User: A phenylalanine on a strand of the target, with a pair of glycines just after it, marks this site. The target is a bacterial ABC transporter ATP-binding protein, and the binder is a 76-residue minibinder.

Target sequence: MTLLETTALSVTFGGLHAVEQVDISIQVGGFVGLIGPNGAGKTTFIDAITGFVPISEGSIVFDGQRIDDLAPDVRARRGLTRTFQQLELFEDLTVRDNLLAAAENPKWTDMILDAFHPGRASTSTADVDWALGVVDMADTCDRYPSELSHGQRKLIAVARALAARPKLVLLDEPAAGLDTTESQALGEQLMRLVDHDTTVFLVDHDMGLVLSVCDYIYVLDSGGVIAEGTPAEVRNDPNVISAYLGTHADESSADDASESGR

Starting binder: MSLKEELEEVKELKKELKKIVDELNEIFAEPDVPITREEAERLMEVLRELNMFIAALQLMIEELEEEIEEEEEEEE

Predicted starting complex, target first:
């Protein structure tokens, strides 16, 4: 059963097509990835799906209903939850209190919690305990964010999104800033989400993470999908290799310019 | 300041921010203006943050409206 579907989704600014004619489909219970080099349009695409930027063309269907015209808080109340790459935890609140943050706190993350927890005063504690259990962080609930590793802070951000019991969670670059070991550990914990009846859309430029945890992958470059398939199909696709090789070669050339003159 | 006065201030702030977002969208809807991918990404970050703040103001409006209704019911 299809949970999320975009059809010919486009986002334009002036003469630039930031996202152009993108079709994706995410099935209930799927763990779908979106990868691409930096600047490929990944964040714009997520912003369009979650309603933070307008689409220029196309449609978005979520849980059988068209959502293109719905405000971000309405989409979230329907079970479409997102983590944000720049979301910071409240350093003066415990892990538990970060997830319980009251409705009267006006930060955007509290609005996401409000959208997901009708009557949250009576059920929020159980949902927080469940969410921390899913990411195996229950023993951290009385700690402060400064006591957590960078990877643990990423998991707490995921747990905060889970506390609403979403139908679909969009993970926006959860491995950003992690080394290879930390990224692998994060991936193992993220795979637990599927075991708890949560559909996952993982957006990252870390090909290793996405290839290791996702069951289907879309590859974005310059605003458009250039490849899609299973991890094995994507890993071996010449267009994917070329797009990442070009970006990697440019970064290597910048770092090792003295050797590129041969 | 009364709850009704606070509500009106928050509504006015939301309206002003939404006007700014609408003006930005209109400026960049014109196909003749060249824009780099980096500039578009920066604009999208700004739009996302503004829209997040507008959504937070909408929550505050709803909370103030509930508080006003509760006060009016208690004054019966």
């Amino acid at each position: 059963m299809t949970l999320l579907e975009t059809t010919a989704l486009s986002v334009t600014f002036g003469g630039l097509h930031a996202v152009e004619q993108v079709d994706i489909s995410i099935q209930v219970g799927g763990f779908v990835g979106l990868i691409g080099p930096n600047g490929a349009g990944k964040t714009t695409f997520i912003d369009a799906i979650t309603g933070f930027v307008p689409i220029s063309e196309g449609s978005i269907v979520f849980d059988g209903q068209r959502i293109d015209d719905l405000a971000p808080d309405v989409r979230a109340r329907r079970g479409l939850t997102r983590t944000f790459q720049q979301l910071e935890l409240f350093e003066d609140l415990t892990v538990r209190d970060n997830l319980l943050a009251a409705a009267e706190n006006p930060k955007w993350t509290d609005m996401i919690l409000d959208a997901f927890h009708p009557g949250r005063a009576s059920t929020s504690t159980a949902d927080v305990d469940w969410a921390l259990g899913v990411v195996d962080m229950a023993d951290t609930c009385d700690r402060y964010p400064s006591e957590l590793s960078h990877g643990q802070r990423k998991l707490i951000a995921v747990a905060r999104a889970l506390a609403a019991r979403p139908k679909l969670v969009l993970l926006d670059e959860p491995a950003a800033g992690l080394d290879t070991t930390e990224s692998q550990a994060l991936g193992e914990q993220l795979m637990r989400l599927v075991d708890h009846d949560t559909t996952v859309f993982l957006v990252d430029h870390d090909m290793g993470l996405v290839l290791s945890v996702c069951d289907y992958i879309y590859v974005l470059d310059s605003g458009g999908v250039i490849a899609e398939g299973t991890p094995a199909e994507v890993r071996n696709d010449p267009n994917v290799i070329s797009a990442y090789l070009g970006t990697h070669a440019d970064e290597s050339s910048a770092d090792d310019a003295s050797e590129s003159g041969r | 300041m009364s709850l009704k006065e606070e509500l009106e201030e928050v509504k006015e702030l939301k309206k002003e921010l939404k006007k700014i977002v609408d003006e930005l969208n209109e400026i960049f809807a014109e196909p003749d203006v060249p824009i780099t991918r980096e500039e578009a990404e920066r604009l999208m970050e700004v739009l996302r943050e503004l829209n997040m703040f507008i959504a937070a103001l909408q929550l505050m409006i709803e909370e103030l409206e509930e508080e006003i209704e509760e006060e009016e019911e208690e004054e019966e």

How do they meet?

Expert: The binder's first helix reaches that residue, target Phe13, and its second helix runs from there past target Asp47 and Phe52 to Arg77. All structures and outcomes here are computed, not measured. Each variant is compared with the parent, the best design so far.

User: What is the net effect on binding of changing binder Leu59 to Asn?

Expert: No net effect is predicted. Neither side chain makes steady contact with the target from this second-helix position, so the loss of hydrophobicity probably matters little. The parent stays.

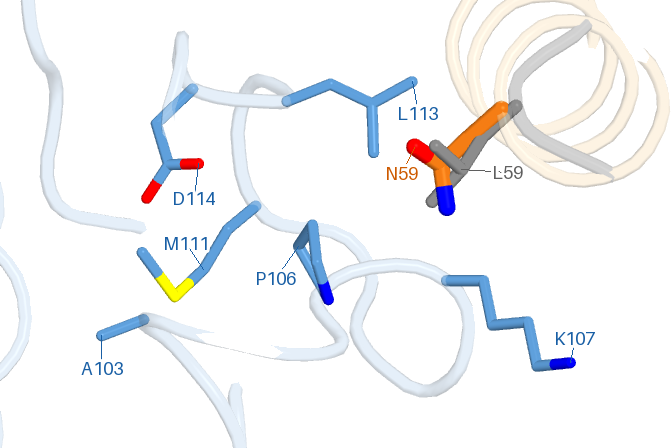
Leu59 to Asn near target Met111, Leu113 and Asp114, with the old side chain gray, the new one orange and target residues blue. Here and below, any dashes link polar atoms that lie close in one sampled model; the description keeps to bonds found in a majority of the models.

User: Do Glu30 to Gln, Ala55 to Leu and Glu62 to Lys together improve or worsen binding?

Expert: Neither; the prediction is neutral, so the parent stays. Loop position 30 still grazes target Gly14 and Gly15. In the second helix, Leu55 gains packing against target Pro72, Asp73 and Ile112, while Lys62 gives up the salt bridge to target Arg77. Gain and loss may cancel.

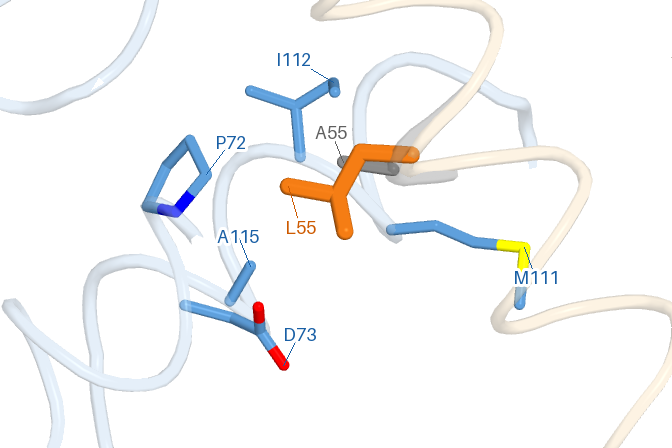
Ala55 to Leu beside target Pro72, Asp73 and Ile112.

User: Is it true that Met44 to Phe would leave binding unaffected?

Expert: Yes, essentially unaffected in the model. This second-helix methionine lies against target Phe13, Ala18, Thr44 and Val53. The ring keeps those contacts and adds target Val11, but the extra hydrophobic bulk brings no evident benefit and is not kept.

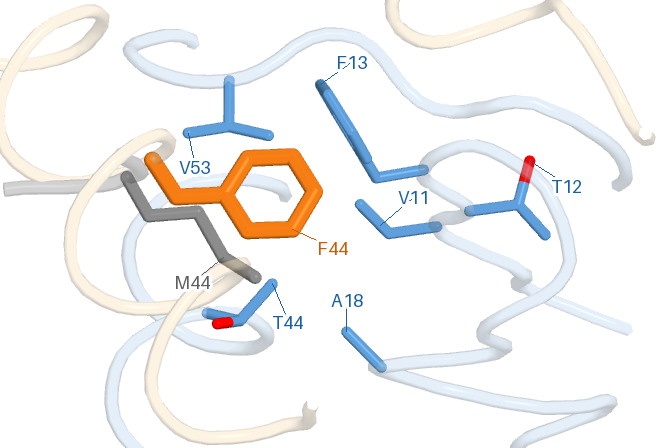
Met44 to Phe among target Val11, Phe13, Ala18, Thr44 and Val53.

User: Is Asn51 to Tyr beneficial, detrimental or neutral?

Expert: Detrimental, by prediction, and it is discarded. Asn51, midway along the second helix, hydrogen-bonds to the backbone of target Phe52. The variant cannot be placed reliably, so its contacts are unknown, but a bulky ring may fit poorly so close to the target's main chain.

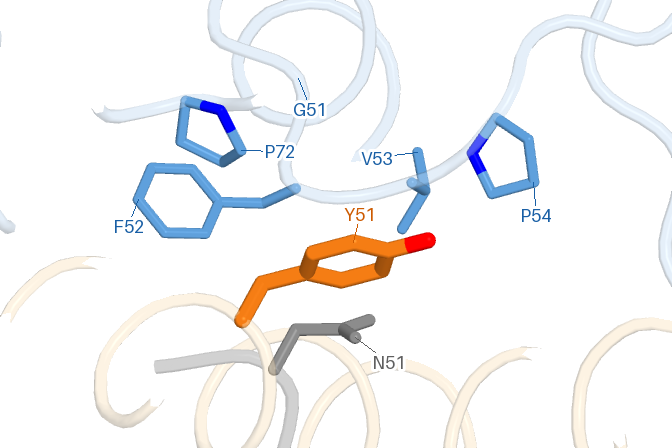
Asn51 to Tyr near target Phe52, Pro54 and Pro72.

User: Does Met52 to Lys make the binder stickier?

Expert: No, it is predicted to be about equally sticky, and the parent stays. Binder Met52 rests against target Phe52 and Phe84. Lysine does too, and also reaches target Leu113 and Phe116, so its long, flexible chain can probably stand in for methionine's.

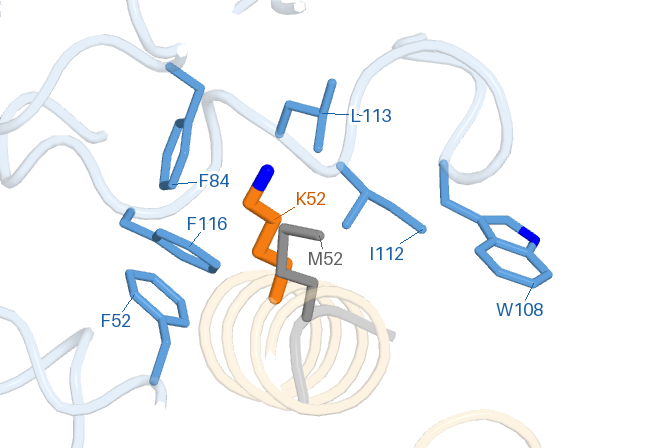
Met52 to Lys among target Phe52, Phe84, Leu113 and Phe116.

User: True or false: Glu62 to Asp would cost some binding.

Expert: False; predicted binding is retained. The shorter acid only brushes target Arg77, where glutamate forms a salt bridge. That suggests the bridge contributes little, as is common for exposed charge pairs. The parent keeps Glu62.

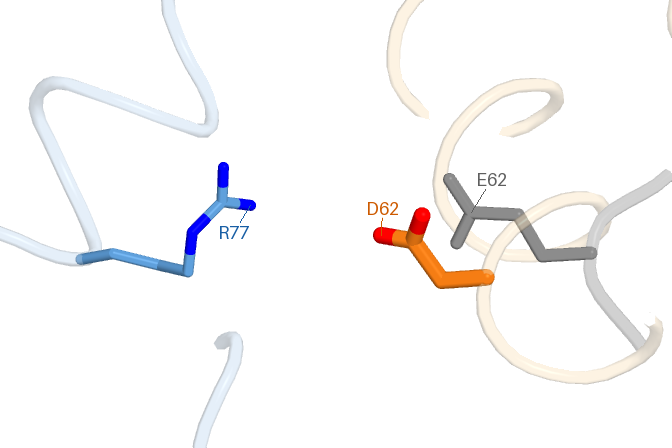
Glu62 to Asp opposite target Arg77.

User: What is the net effect of Ile35 to Leu, Arg48 to Trp and Ala56 to Glu?

Expert: A predicted net loss, with no dependable binding pose, so none is kept. Loop residue Ile35 and helix residue Ala56 make only light contact in the parent. Arg48, in the second helix, packs against target Phe52 and forms a salt bridge with target Asp47. Tryptophan cannot supply that charge, making it a plausible but unproven cause.

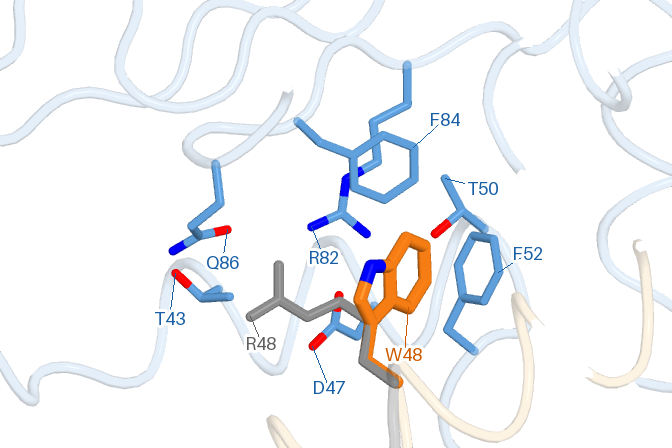
Arg48 to Trp, laid onto the parent's pose, near target Asp47, Phe52 and Arg82.

User: Do Arg48 to Trp, Met52 to Phe and Ala56 to Leu improve or worsen binding?

Expert: They worsen it in the prediction, again leaving the pose uncertain, and the parent stays. Trp48 recurs with different partners, which strengthens the suspicion against it. However, two new rings beside target Phe52 and Phe84 could also crowd the interface.

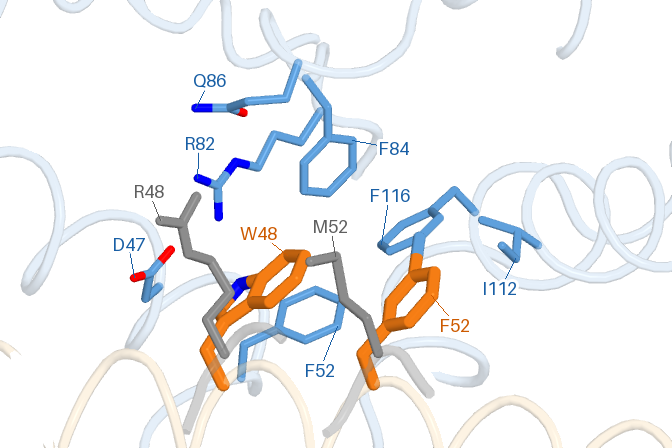
Arg48 to Trp and Met52 to Phe near target Asp47, Phe52 and Phe84.

User: Would Phe28 to Tyr leave binding unaffected?

Expert: No, predicted binding rises, and this becomes the parent. Both first-helix rings pack against target Phe13, with a main-chain hydrogen bond to target Gly14. Binder Ile35 now also settles against Phe13. The added hydroxyl has no identified target partner, so the contacts do not fully explain the gain.

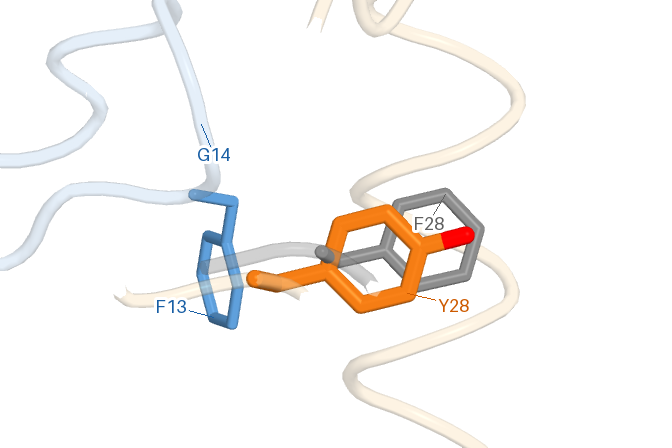
Phe28 to Tyr beside target Phe13 and Gly14.

User: Which label fits Phe53 to Lys: beneficial, detrimental or neutral?

Expert: Beneficial, according to the model, so Lys53 is carried forward. The phenylalanine in the second helix only skims target Trp108, whereas lysine packs against it. A flexible chain ending in a positive charge can suit the electron-rich face of a tryptophan, which may be the reason.

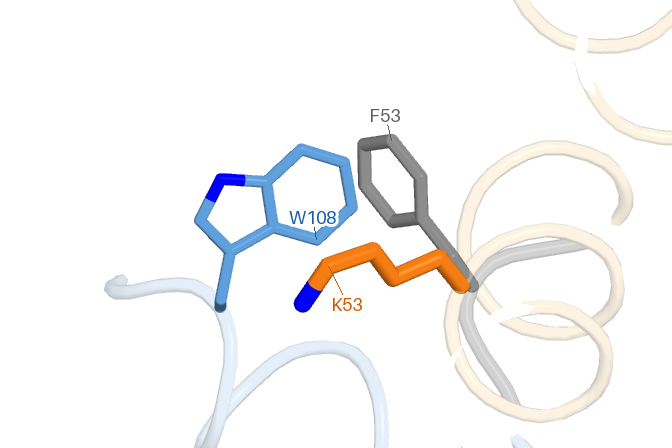
Phe53 to Lys beside target Trp108.

User: Do Arg37 to Val, Arg48 to Trp and Leu59 to Thr make the binder stickier?

Expert: No, much less sticky in the prediction, with no trustworthy pose. In the current parent, which stays, Arg37 lies against target Leu16, Leu59 against target Asp114, and Arg48 still pairs with target Asp47. Every variant with Trp48 has lost ground, though each carries other substitutions too.

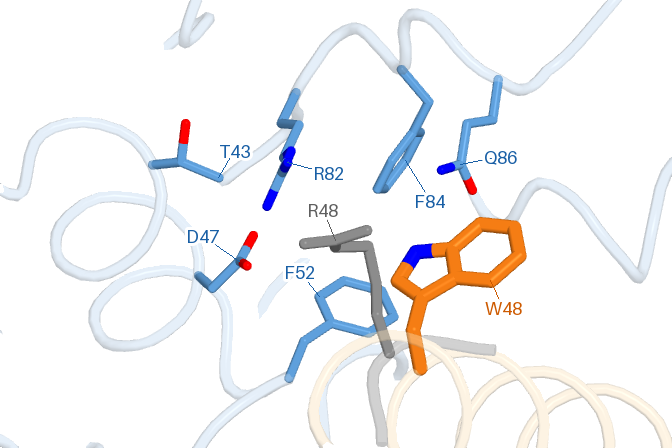
Arg48 to Trp near target Asp47, Phe52 and Arg82.

User: True or false: Lys11 to Arg, Val33 to Ile and Met44 to Gln would cost some binding.

Expert: False; predicted binding improves, and all three enter the parent. Position 11 stays away from the target, and loop position 33 keeps its main-chain hydrogen bond to target Gly15. Gln44 loses contact with target Val53 but still packs against Phe13 and Thr44, and adds hydrogen bonds to target Thr44 and Asp47. Binder Arg37 also bonds to the backbone of target Gly39. An amide suits this partly polar patch, so Gln44 is the likeliest contributor, though it is not tested alone.

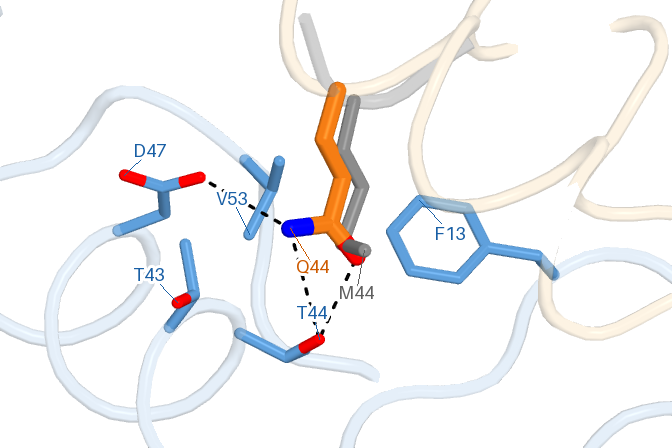
Met44 to Gln among target Phe13, Thr44, Asp47 and Val53.

User: What is the net effect of Ile33 to Thr, Ala40 to Gly and Asn51 to Gln?

Expert: A net loss is predicted, so the parent stays. Thr33 keeps the backbone bond to target Gly15, and Gln51 adds target Pro72 to its contact with target Phe52. Gly40 loses the packing that alanine makes against target Phe13. Glycine also tends to destabilize helices, so it is a reasonable suspect.

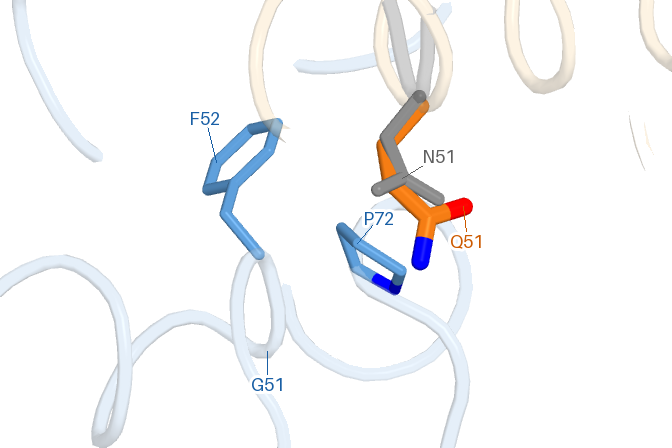
Asn51 to Gln near target Gly51, Phe52 and Pro72.

User: Do Tyr28 to Glu, Pro31 to Leu and Asn51 to Thr improve or worsen binding?

Expert: They worsen predicted binding greatly, and no reliable pose remains. In the parent, which stays, Tyr28 and Pro31 make main-chain hydrogen bonds to target Gly14 and Gly15. Replacing the ring and the rigid proline may disturb that backbone arrangement. Threonine could also fit poorly against target Phe52, and the effects cannot be separated.

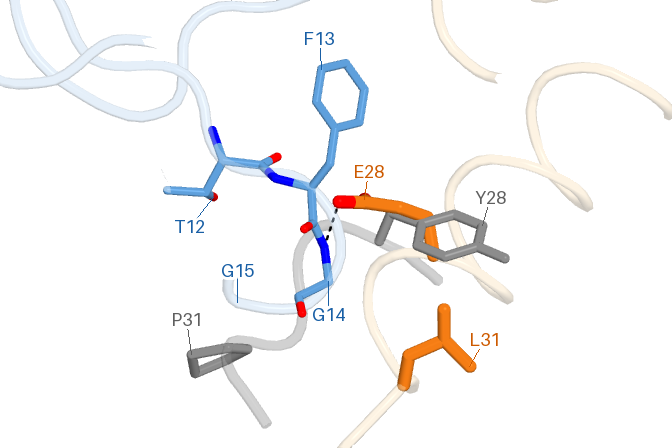
Tyr28 to Glu and Pro31 to Leu beside target Phe13, Gly14 and Gly15.

User: Is it true that Arg37 to Leu would leave binding unaffected?

Expert: Yes, the prediction is essentially unchanged. Arg37, early in the second helix, packs against target Leu16 and Gly39 and hydrogen-bonds to the Gly39 backbone. Leucine loses the bond and hardly reaches either residue, so these contacts appear dispensable. The parent keeps arginine.

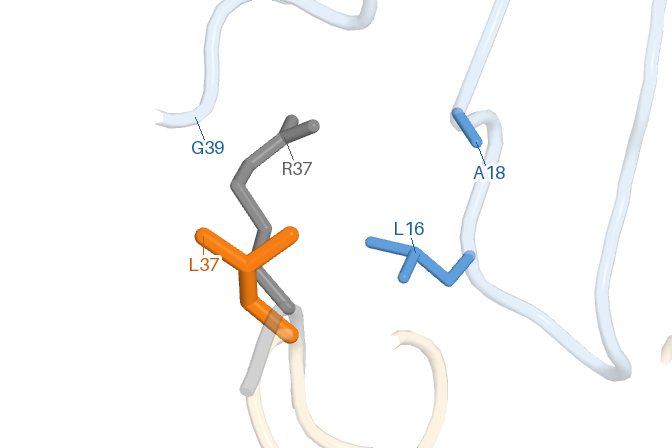
Arg37 to Leu near target Leu16, Ala18 and Gly39.

User: Taken together, are Glu30 to Lys, Leu43 to His and Asn51 to Gln beneficial, detrimental or neutral?

Expert: Neutral in the model, and none is kept. Lys30 only grazes the target's glycine pair, His43 packs against target Phe13 as leucine does, and Gln51 again reaches target Pro72. That added contact brings no overall gain in this combination.

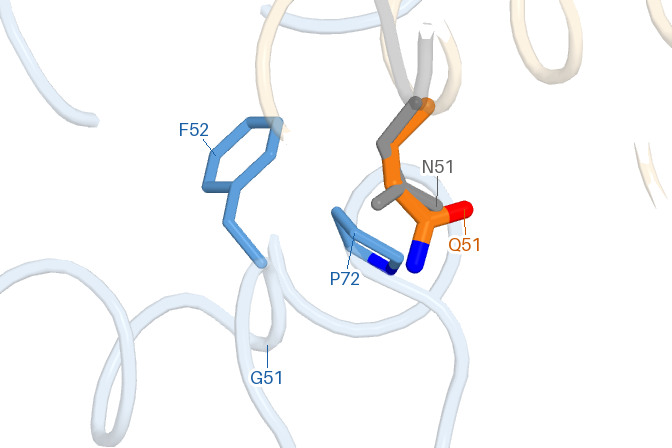
Asn51 to Gln beside target Phe52 and Pro72.

User: Do Glu30 to Asn, Pro34 to Glu and Asn51 to Gln make the binder stickier?

Expert: Yes, stickier by prediction, and this becomes the parent. Asn30 still only brushes target Gly14 and Gly15, and loop position 34 has no steady target contact before or after. Gln51 spans target Phe52 and Pro72, but it does the same in a worse variant and a neutral one. The contacts therefore do not explain the gain; the loop substitutions may help indirectly.

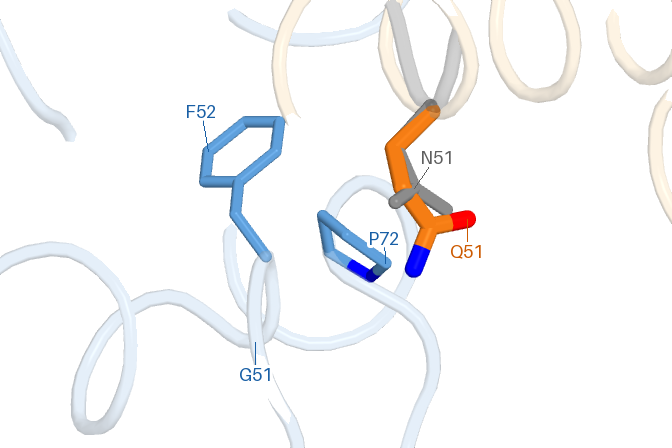
Asn51 to Gln with target Gly51, Phe52 and Pro72.

User: True or false: Met52 to Leu would cost some binding.

Expert: True, predicted binding drops, so methionine stays. Both side chains pack against target Phe52, Phe84, Ile112 and Phe116. Binder Gln51 loses contact with target Pro72, while binder Glu63 gains a salt bridge to target Arg120, hinting at a shifted helix. Since lysine is tolerated in an earlier parent, leucine's branched shape may be the difficulty.

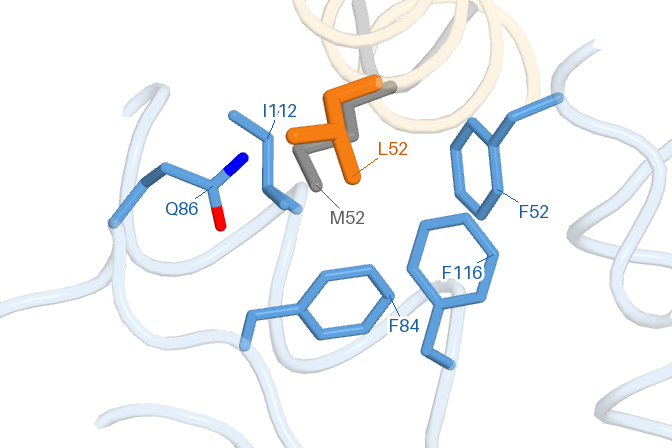
Met52 to Leu among target Phe52, Phe84, Ile112 and Phe116.

User: Which design is best overall?

Expert: The current parent, which has a confidently modelled interface and is predicted to bind far better than the start. It carries Lys11 to Arg, Phe28 to Tyr, Glu30 to Asn, Val33 to Ile, Pro34 to Glu, Met44 to Gln, Asn51 to Gln and Phe53 to Lys.

Final binder: MSLKEELEEVRELKKELKKIVDELNEIYANPDIEITREEAERLQEVLRELQMKIAALQLMIEELEEEIEEEEEEEE

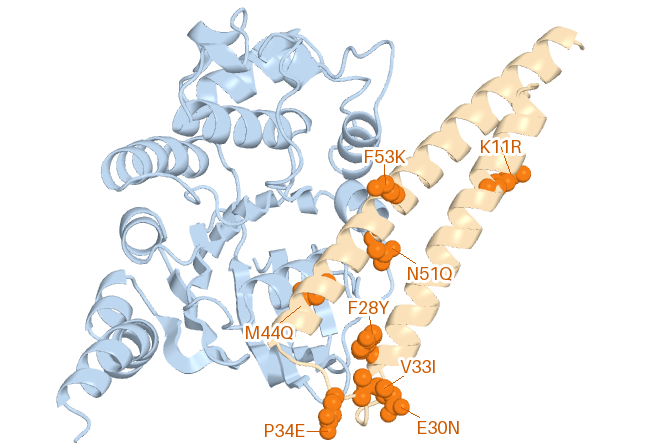
The whole final complex, with the target pale blue, the binder pale orange and side chains that differ from the start as orange spheres.

User: What does this target want from a binder?

Expert: The predictions favor surrounding target Phe13 with binder Ile35, Ala40, Leu43 and Gln44, while Tyr28, Pro31 and Ile33 hold main-chain hydrogen bonds to target Gly14 and Gly15. Toward target Asp47, they favor an amide at binder position 44 and arginine at 48. Further along, they favor an amide at 51, a flexible, unbranched chain at 52 against the target's aromatic cluster, and lysine at 53 beside target Trp108. Single substitutions at 37, 59 and 62 make little predicted difference.

They argue against Tyr51 and Leu52, each unfavorable alone. Trp48, Gly40, and Glu28 with Leu31 and Thr51 also look best avoided, though that evidence comes only from combined substitutions.